# Designing a nanobody against an ArsR family regulator

The target is an ArsR family transcriptional regulator from the TACK group.

Target sequence: MLKLDEEKKRFIEAIGNPSRLKILLVLWKSDKELTVYKICQHTGLGRSAVARHVLMLVNAGLVSRRIYGEIPVYALNTDEPRVRGMVDFFVKTKI

Starting nanobody, numbered sequentially along its chain: QVQLVESGGGLVQAGGSLRLSCAASGSDLYVFYMGWYRQAPGKQREVVATSNGLGDTDYADSVKGRFTISRDNDKNTVDLQMNNLKPEDTADYYCRARVYSSSSWGRDYWGQGTQVTVSS

In silico complex, binder last:
Amino acid sequence: MLKLDEEKKRFIEAIGNPSRLKILLVLWKSDKELTVYKICQHTGLGRSAVARHVLMLVNAGLVSRRIYGEIPVYALNTDEPRVRGMVDFFVKTKI
Amino acid sequence: QVQLVESGGGLVQAGGSLRLSCAASGSDLYVFYMGWYRQAPGKQREVVATSNGLGDTDYADSVKGRFTISRDNDKNTVDLQMNNLKPEDTADYYCRARVYSSSSWGRDYWGQGTQVTVSS
């Protein structure tokens, strides 16, 4: 029987969705923190979908959130080991 | 090992054009962004233009409309097309790349520079 603790379950759920993977790839390839608007532009996803997905990624510890004059911006949480492993996978598979 | 090699500098008359090129080489790497910086004698190094992995570009106000950065992600090269050059564009131009590799998380590399001189 496969046994996963809650942290592993959250990670699998967070990356087990194509839209969230697109958001992660866009944040990976950006050199700056991005607003929801910029994430929408680069992913082609709608605003409410991006807002919901990015919150799920923040709650899973994969994305960090900061506020600039009441406007939230997002970036990969590069301190998280699972993010570093995911990015290494992206690089090695040339996504 | 990551290496950056610049080319294309030289002497040009005001109003003229030059194209700078920079290539990043190394194995198993991802280049977050590439860009051009410049330093005139007695001045601090300043950003000229950058291009990231999504195709977003950014320019210093002093060069907007005259300089165009372009990037080839397959070759890991970045070019700077400089048009309508002015004497105040005279500087050493440096390529910068921020690179991820399996042994590092986001490290900056600099080229050795190429001199651009614009005569009046």
């Amino acid at each position: 029987m496969l046994k996963l603790d809650e942290e592993k379950k959250r990670f699998i759920e967070a990356i087990g969705n194509p839209s969230r993977l697109k958001i992660l790839l866009v944040l990976w390839k950006s050199d700056k923190e991005l607003t929801v608007y910029k994430i929408c532009q680069h992913t082609g996803l709608g605003r409410s979908a991006v807002a919901r997905h990015v919150l799920m990624l923040v709650n899973a510890g994969l994305v960090s959130r900061r506020i600039y004059g009441e406007i939230p911006v997002y970036a990969l949480n590069t301190d998280e080991p699972r993010v570093r492993g995911m990015v290494d996978f992206f690089v090695k598979t040339k996504i | 090992q990551v290496q950056l090699v610049e080319s294309g500098g030289g002497l040009v008359q005001a109003g003229g054009s030059l194209r700078l090129s920079c290539a990043a080489s190394g194995s198993d790497l991802y280049v977050f962004y590439m860009g051009w910086y410049r330093q005139a004698p007695g001045k601090q190094r300043e950003v000229v233009a950058t291009s990231n992995g999504l195709g977003d570009t950014d320019y210093a106000d002093s060069v907007k409309g005259r300089f165009t950065i372009s990037r080839d992600n397959d070759k890991n090269t970045v070019d700077l097309q400089m048009n309508n050059l002015k004497p105040e564009d005279t500087a050493d131009y440096y390529c910068r790349a921020r690179v991820y590799s399996s042994s590092s998380w986001g490290r900056d590399y600099w080229g050795q520079g190429t001199q651009v001189t614009v005569s009046s």

Every structure and effect here comes from a computer model of the interface, not from measurement.

## Around target Trp28 and the neighbouring loop

Mutant 1. Binder Phe32, in CDR1, rests against Trp28 on a target helix. What does F32Y do?

Result: Predicted affinity is about the same, so the starting design remains the current lead. Tyr32 touches target residues Trp28 through Asp31 and hydrogen-bonds to the backbone of Trp28 and Ser30, but the extra contacts bring no clear gain.

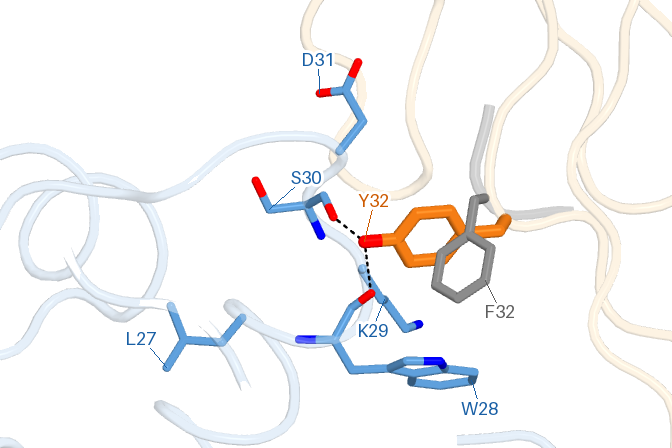
F32Y beside target Trp28 through Asp31, with the old side chain gray, the new one orange and target residues blue. Each close-up shows one of several predicted models, with close polar atoms joined by dashes; the text counts only contacts that most of the models share.

Mutant 2. Binder Tyr30 lies against target Trp28 and Val91, Tyr33 grazes target Asp31, and Asp56 hydrogen-bonds to target His42. What follows from Y30H, Y33D and D56Y?

Result: Predicted affinity falls sharply, and the mutant is dropped. The model cannot place it reliably, so its contacts are unknown. An acid near target Asp31 is one possible cause.

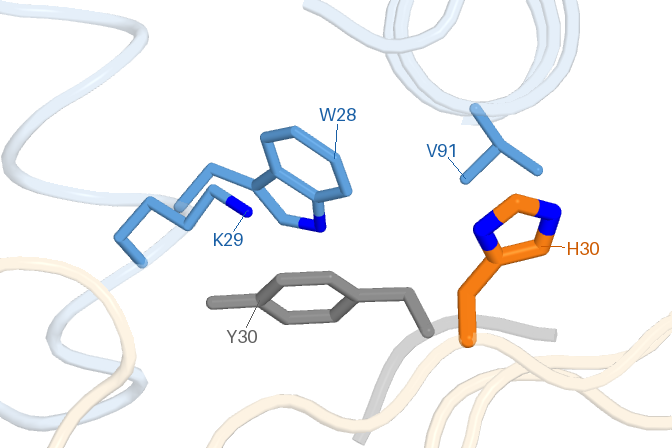
Y30H with target Trp28, Lys29 and Val91.

Mutant 3. Binder Asp58, in CDR2, forms a salt bridge with target Lys32. What if D58Y joins Y30L and D56Y, at the positions just described?

Result: This mutant is predicted to bind far more weakly and is set aside. No dependable arrangement emerges, though removing both CDR2 acids may contribute.

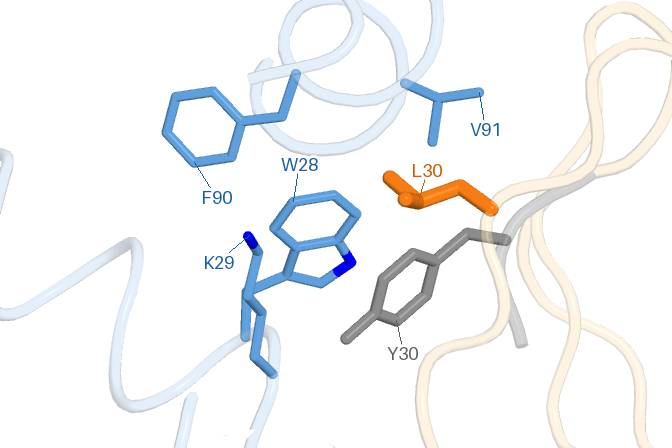
Y30L with target Trp28, Lys29, Phe90 and Val91.

Mutant 4. How does F32K fare, replacing the binder ring that rests on target Trp28 with a flexible, charged chain?

Result: Predicted affinity rises, making this the current lead. Binder Lys32 still lies against Trp28 and hydrogen-bonds to its backbone. Tyrosine does both too, so contacts alone do not explain the gain; lysine's charge or slimmer shape may matter.

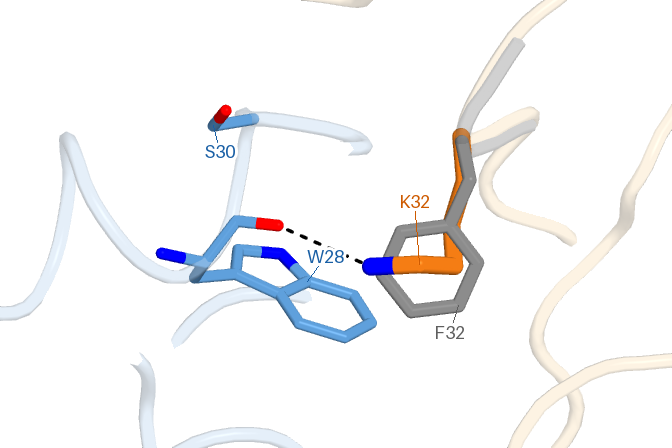
F32K with target Trp28 and Ser30.

Mutant 5. Binder Asn52, in CDR2, touches and hydrogen-bonds to Asp31 in the target loop. What does lengthening it with N52Q do?

Result: The mutation is expected to hurt and is not kept. Gln52 only brushes target Asp31 and Lys32. Binder Gly53 loses its backbone bond to target Lys29, and Tyr30 leaves target Val91, suggesting that the longer amide shifts the fit.

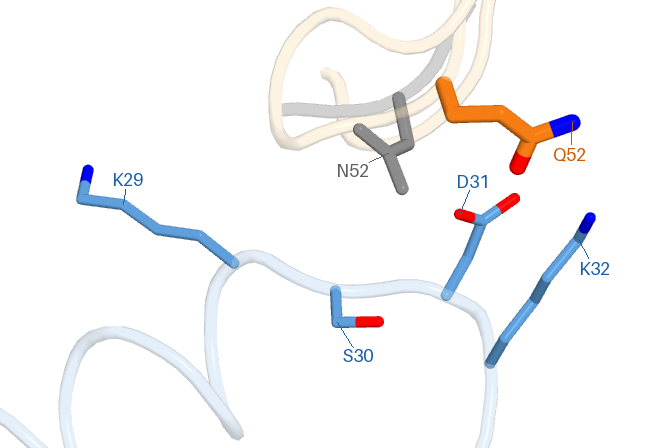
N52Q with target Lys29, Ser30, Asp31 and Lys32.

## CDR2, CDR3 and the target helices

Mutant 6. Binder Gly53 bonds backbone to backbone with target Lys29, Leu54 nestles among target Val26, Lys29, Ser30 and His42, and Trp105 covers target Trp28, Thr78, Val83, Arg84 and Val87. What do G53E, L54D and W105Y do?

Result: Together they are predicted to impair binding severely, and the current lead stands. The complex is too uncertain to read, but burying a charge in Leu54's place is plausibly costly.

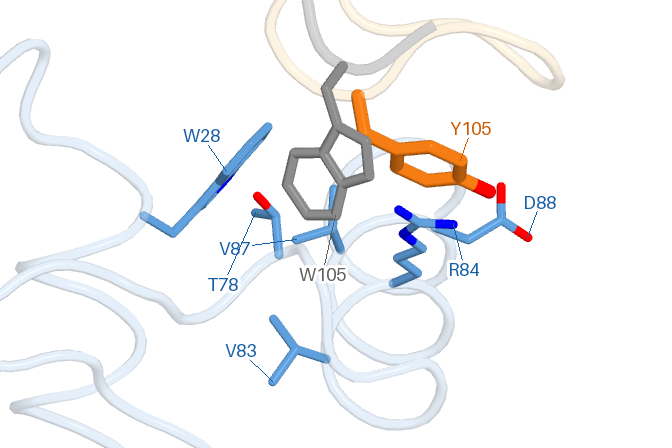
W105Y with target Trp28, Thr78, Val83, Arg84 and Val87.

Mutant 7. Binder Gly53 has that same backbone bond, while in CDR3 Tyr100 meets target Trp28, Val87 and Val91 and Arg107 has no lasting contact. What about G53L, Y100W and R107G?

Result: The mutant is predicted to bind more tightly and becomes the current lead. Leu53 trades the backbone bond for packing against target Lys29, Trp100 also reaches target Asp88, and binder Tyr30 gains a hydrogen bond to target Trp28. More nonpolar coverage may help, though no single mutation can be credited.

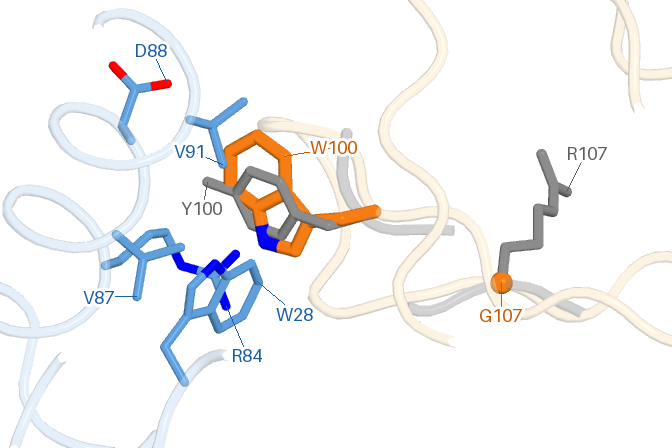
Y100W and R107G with target Trp28, Arg84, Val87, Asp88 and Val91.

## The rim of the interface

Mutant 8. Binder Val31, in CDR1, makes no consistent target contact. Does V31I matter?

Result: It is predicted to be harmless but offers no gain and is not kept. Ile31 also stays clear of the target, which probably explains this.

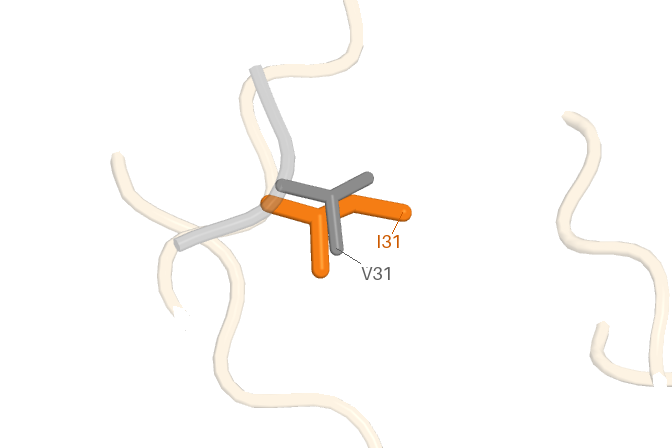
V31I, with no target residue close enough to draw.

Mutant 9. Binder Ser102, in CDR3, skims target Arg84 and Asp88. What does S102N do?

Result: Predicted affinity holds steady, and the current lead stays. Asn102 has no stable partner, and binder Trp100 and Trp105 lose some packing. A new salt bridge from binder Asp28 to target Lys94 may compensate.

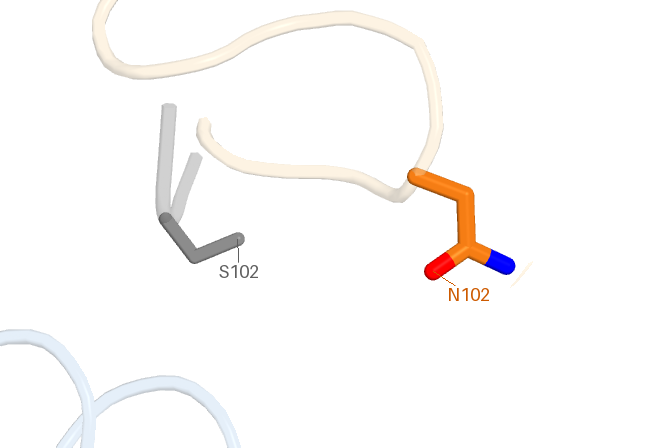
S102N, with the old binder laid onto the new pose and no target residue near enough to draw.

## From target Trp28 across to His42

Mutant 10. Binder Lys32 lies along target Trp28 and bonds to its backbone. How does K32N compare?

Result: Predicted affinity falls, so lysine stays. Asn32 keeps the hydrogen bond but leans on target Lys29 and Asp31 instead, while binder Asn52 moves from Asp31 to target Ser30. The shorter chain may be unable to bond without disturbing its neighbours.

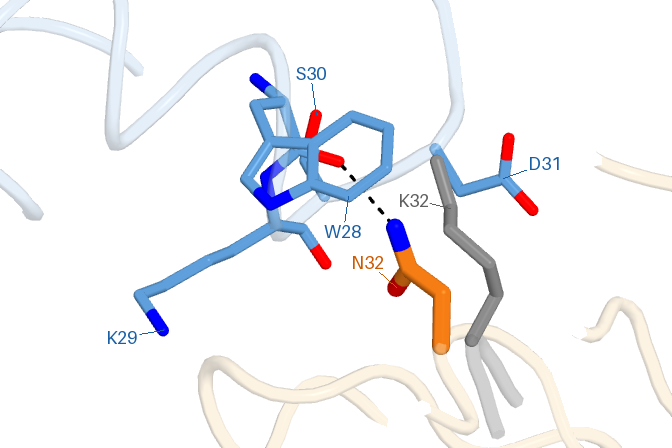
K32N with target Trp28, Lys29, Ser30 and Asp31.

Mutant 11. Binder Asp58 pairs with target Lys32, and Trp100 spans target Trp28, Val87, Asp88 and Val91. What do D58W and W100L bring?

Result: The pair is predicted to be harmful and is discarded. Trp58 hardly reaches target Lys32, and Leu100 retains only Trp28. The lost salt bridge, the reduced packing or both could be responsible.

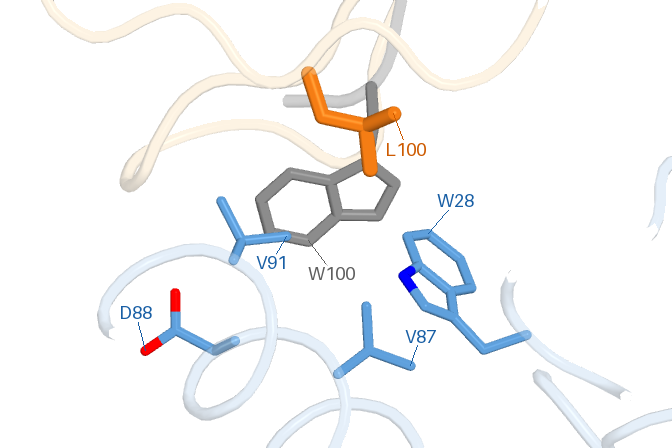
W100L with target Trp28, Val87, Asp88 and Val91.

Mutant 12. Binder Tyr33, in CDR1, now sits against target Asp31. What happens when Y33F removes its hydroxyl?

Result: Predicted binding is essentially unchanged, and the current lead remains. Phe33 makes the same contact, so the hydroxyl seems dispensable.

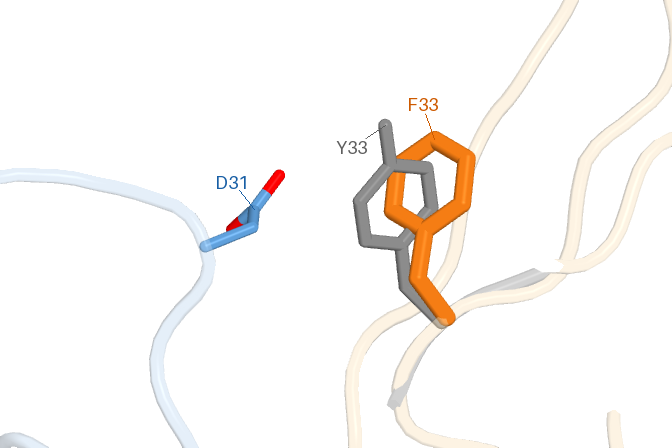
Y33F with target Asp31.

Mutant 13. Binder Leu54 fits among target Val26, Lys29, Ser30 and His42. What is the effect of L54Q?

Result: Predicted affinity falls steeply, so leucine is retained. Gln54 loses Val26, and binder Tyr33 and Asn52 let go of target Asp31, which pairs with binder Lys32 instead. This site appears to need a nonpolar side chain that reaches Val26.

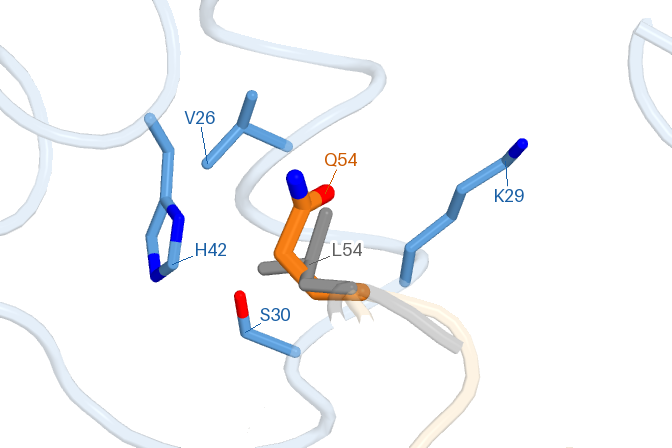
L54Q with target Val26, Lys29, Ser30 and His42.

Mutant 14. Binder Tyr30, Lys32 and Trp100 all touch target Trp28, the first two also through hydrogen bonds. How do Y30K, K32G and W100F fare?

Result: The mutant is predicted to bind more weakly and is dropped. Both hydrogen bonds vanish, Gly32 loses contact, Phe100 misses target Asp88, and Lys30 sits near target Lys29. Charge repulsion and a looser hold on Trp28 may each contribute.

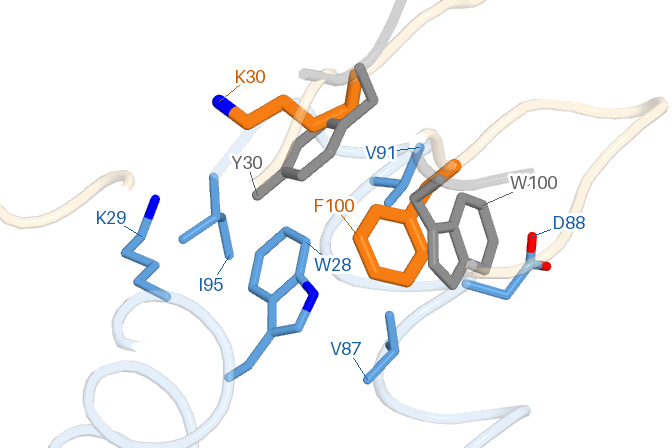
W100F and Y30K with target Trp28, Lys29, Val87, Asp88 and Val91.

Mutant 15. Binder Lys32 holds target Trp28, Leu53 leans on target Lys29, and Ser102 skims target Arg84 and Asp88. What comes of K32G, L53G and S102G?

Result: These mutations are expected to hurt, and none is kept. Gly53 regains its backbone bond, but Gly32 and Gly102 make no lasting contact, and binder Asp58 loses its salt bridge. Reduced packing and floppier loops are plausible causes.

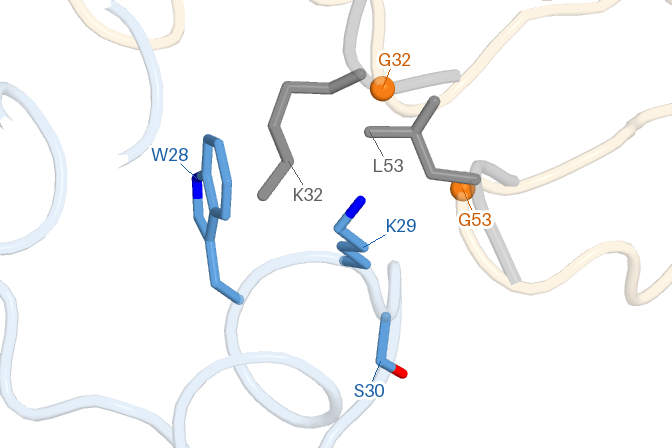
K32G and L53G with target Trp28, Lys29 and Ser30.

Mutant 16. Binder Leu53 touches target Lys29, while Asp56 now pairs with target Lys38 as well as bonding to His42. What do L53R and D56S do?

Result: They are predicted to impair binding greatly, leaving the current lead in place. Arg53 still touches Lys29 but brings a like charge close, and Ser56 loses Lys38 and only grazes His42. Both mutations make the binder more positive, which probably suits this lysine-bearing surface poorly.

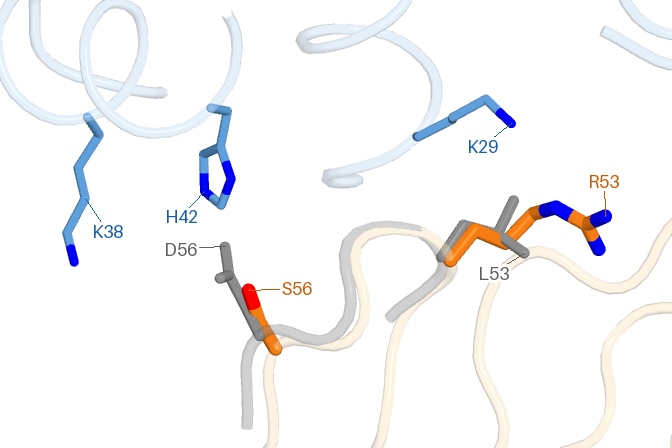
L53R and D56S with target Lys29, Lys38 and His42.

## Beside target Asp31

Mutant 17. Binder Tyr33 contacts target Asp31, while Thr57, in CDR2, has no regular target partner. What about Y33I with T57A?

Result: The pair is predicted to improve binding and gives the new current lead. Ile33 still touches Asp31 and Ala57 stays clear of the target, so the contacts do not explain the gain.

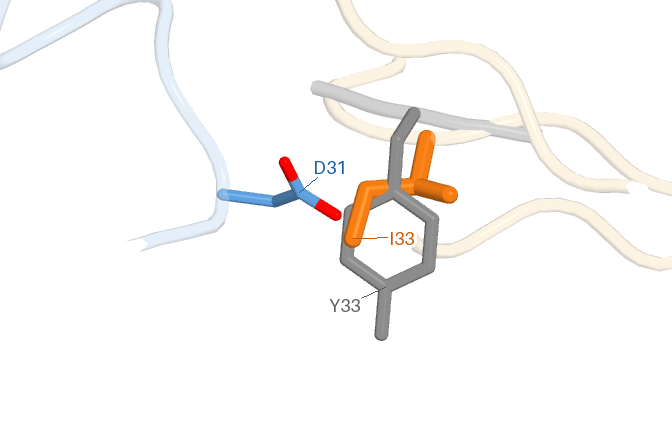
Y33I with target Asp31.

Mutant 18. Binder Ile33 and Asn52 both touch target Asp31, Asn52 with a hydrogen bond. What do I33H and N52R do?

Result: The mutant is predicted to bind much more weakly and is not adopted. His33 hydrogen-bonds to Asp31 and Arg52 forms a salt bridge with it, yet binder Asp56 and Asp58 lose their bonds to target His42 and Lys32. The bulky arginine may push CDR2 out of position.

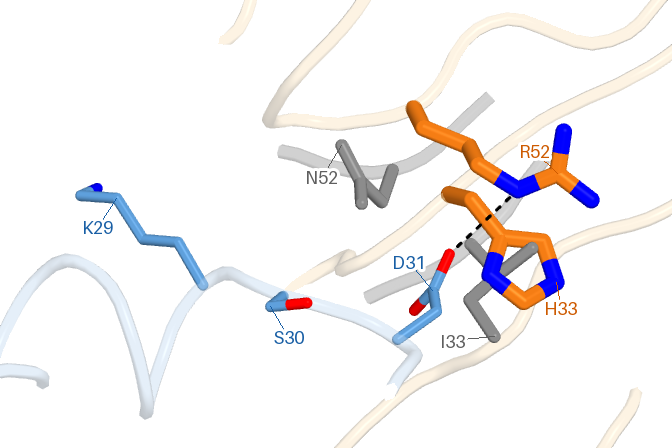
N52R and I33H with target Lys29, Ser30 and Asp31.

## The whole interface

The best design is mutant 17, which carries F32K, Y33I, G53L, T57A, Y100W and R107G. It is predicted to bind far more tightly than the starting nanobody, with moderate confidence in the modelled interface.

Final sequence: QVQLVESGGGLVQAGGSLRLSCAASGSDLYVKIMGWYRQAPGKQREVVATSNLLGDADYADSVKGRFTISRDNDKNTVDLQMNNLKPEDTADYYCRARVWSSSSWGGDYWGQGTQVTVSS

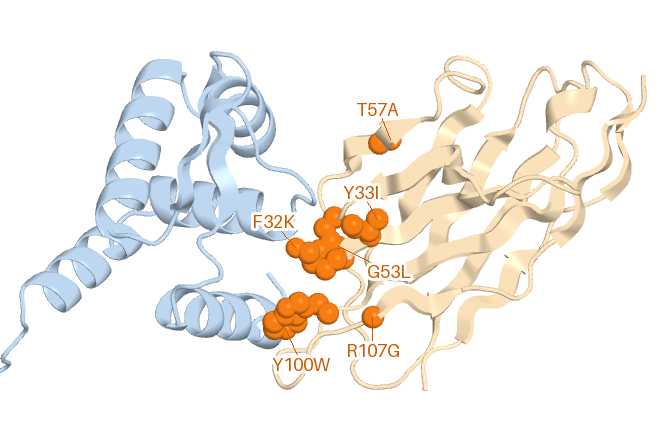
The final complex, with the target pale blue, the binder pale orange and side chains that differ from the start as orange spheres.

The predictions favor a binder that covers target Trp28, Val87 and Val91 with aromatic side chains, here Tyr30 and Trp100, although those positions change only alongside others. At binder position 32 they prefer lysine, which lies along Trp28 and bonds to its backbone.

In CDR2, they favor a short amide at 52 for target Asp31 and nonpolar leucine at 54 for target Val26. Combined mutations also suggest leucine at 53, isoleucine at nearby 33, and acids at 56 and 58 facing target Lys38, His42 and Lys32.

They disfavor longer side chains at binder position 52, polar ones at 54 and short ones at 32, and probably positive charge near target Lys29. A new hydrogen bond or salt bridge is not expected to help when it displaces the contacts around it.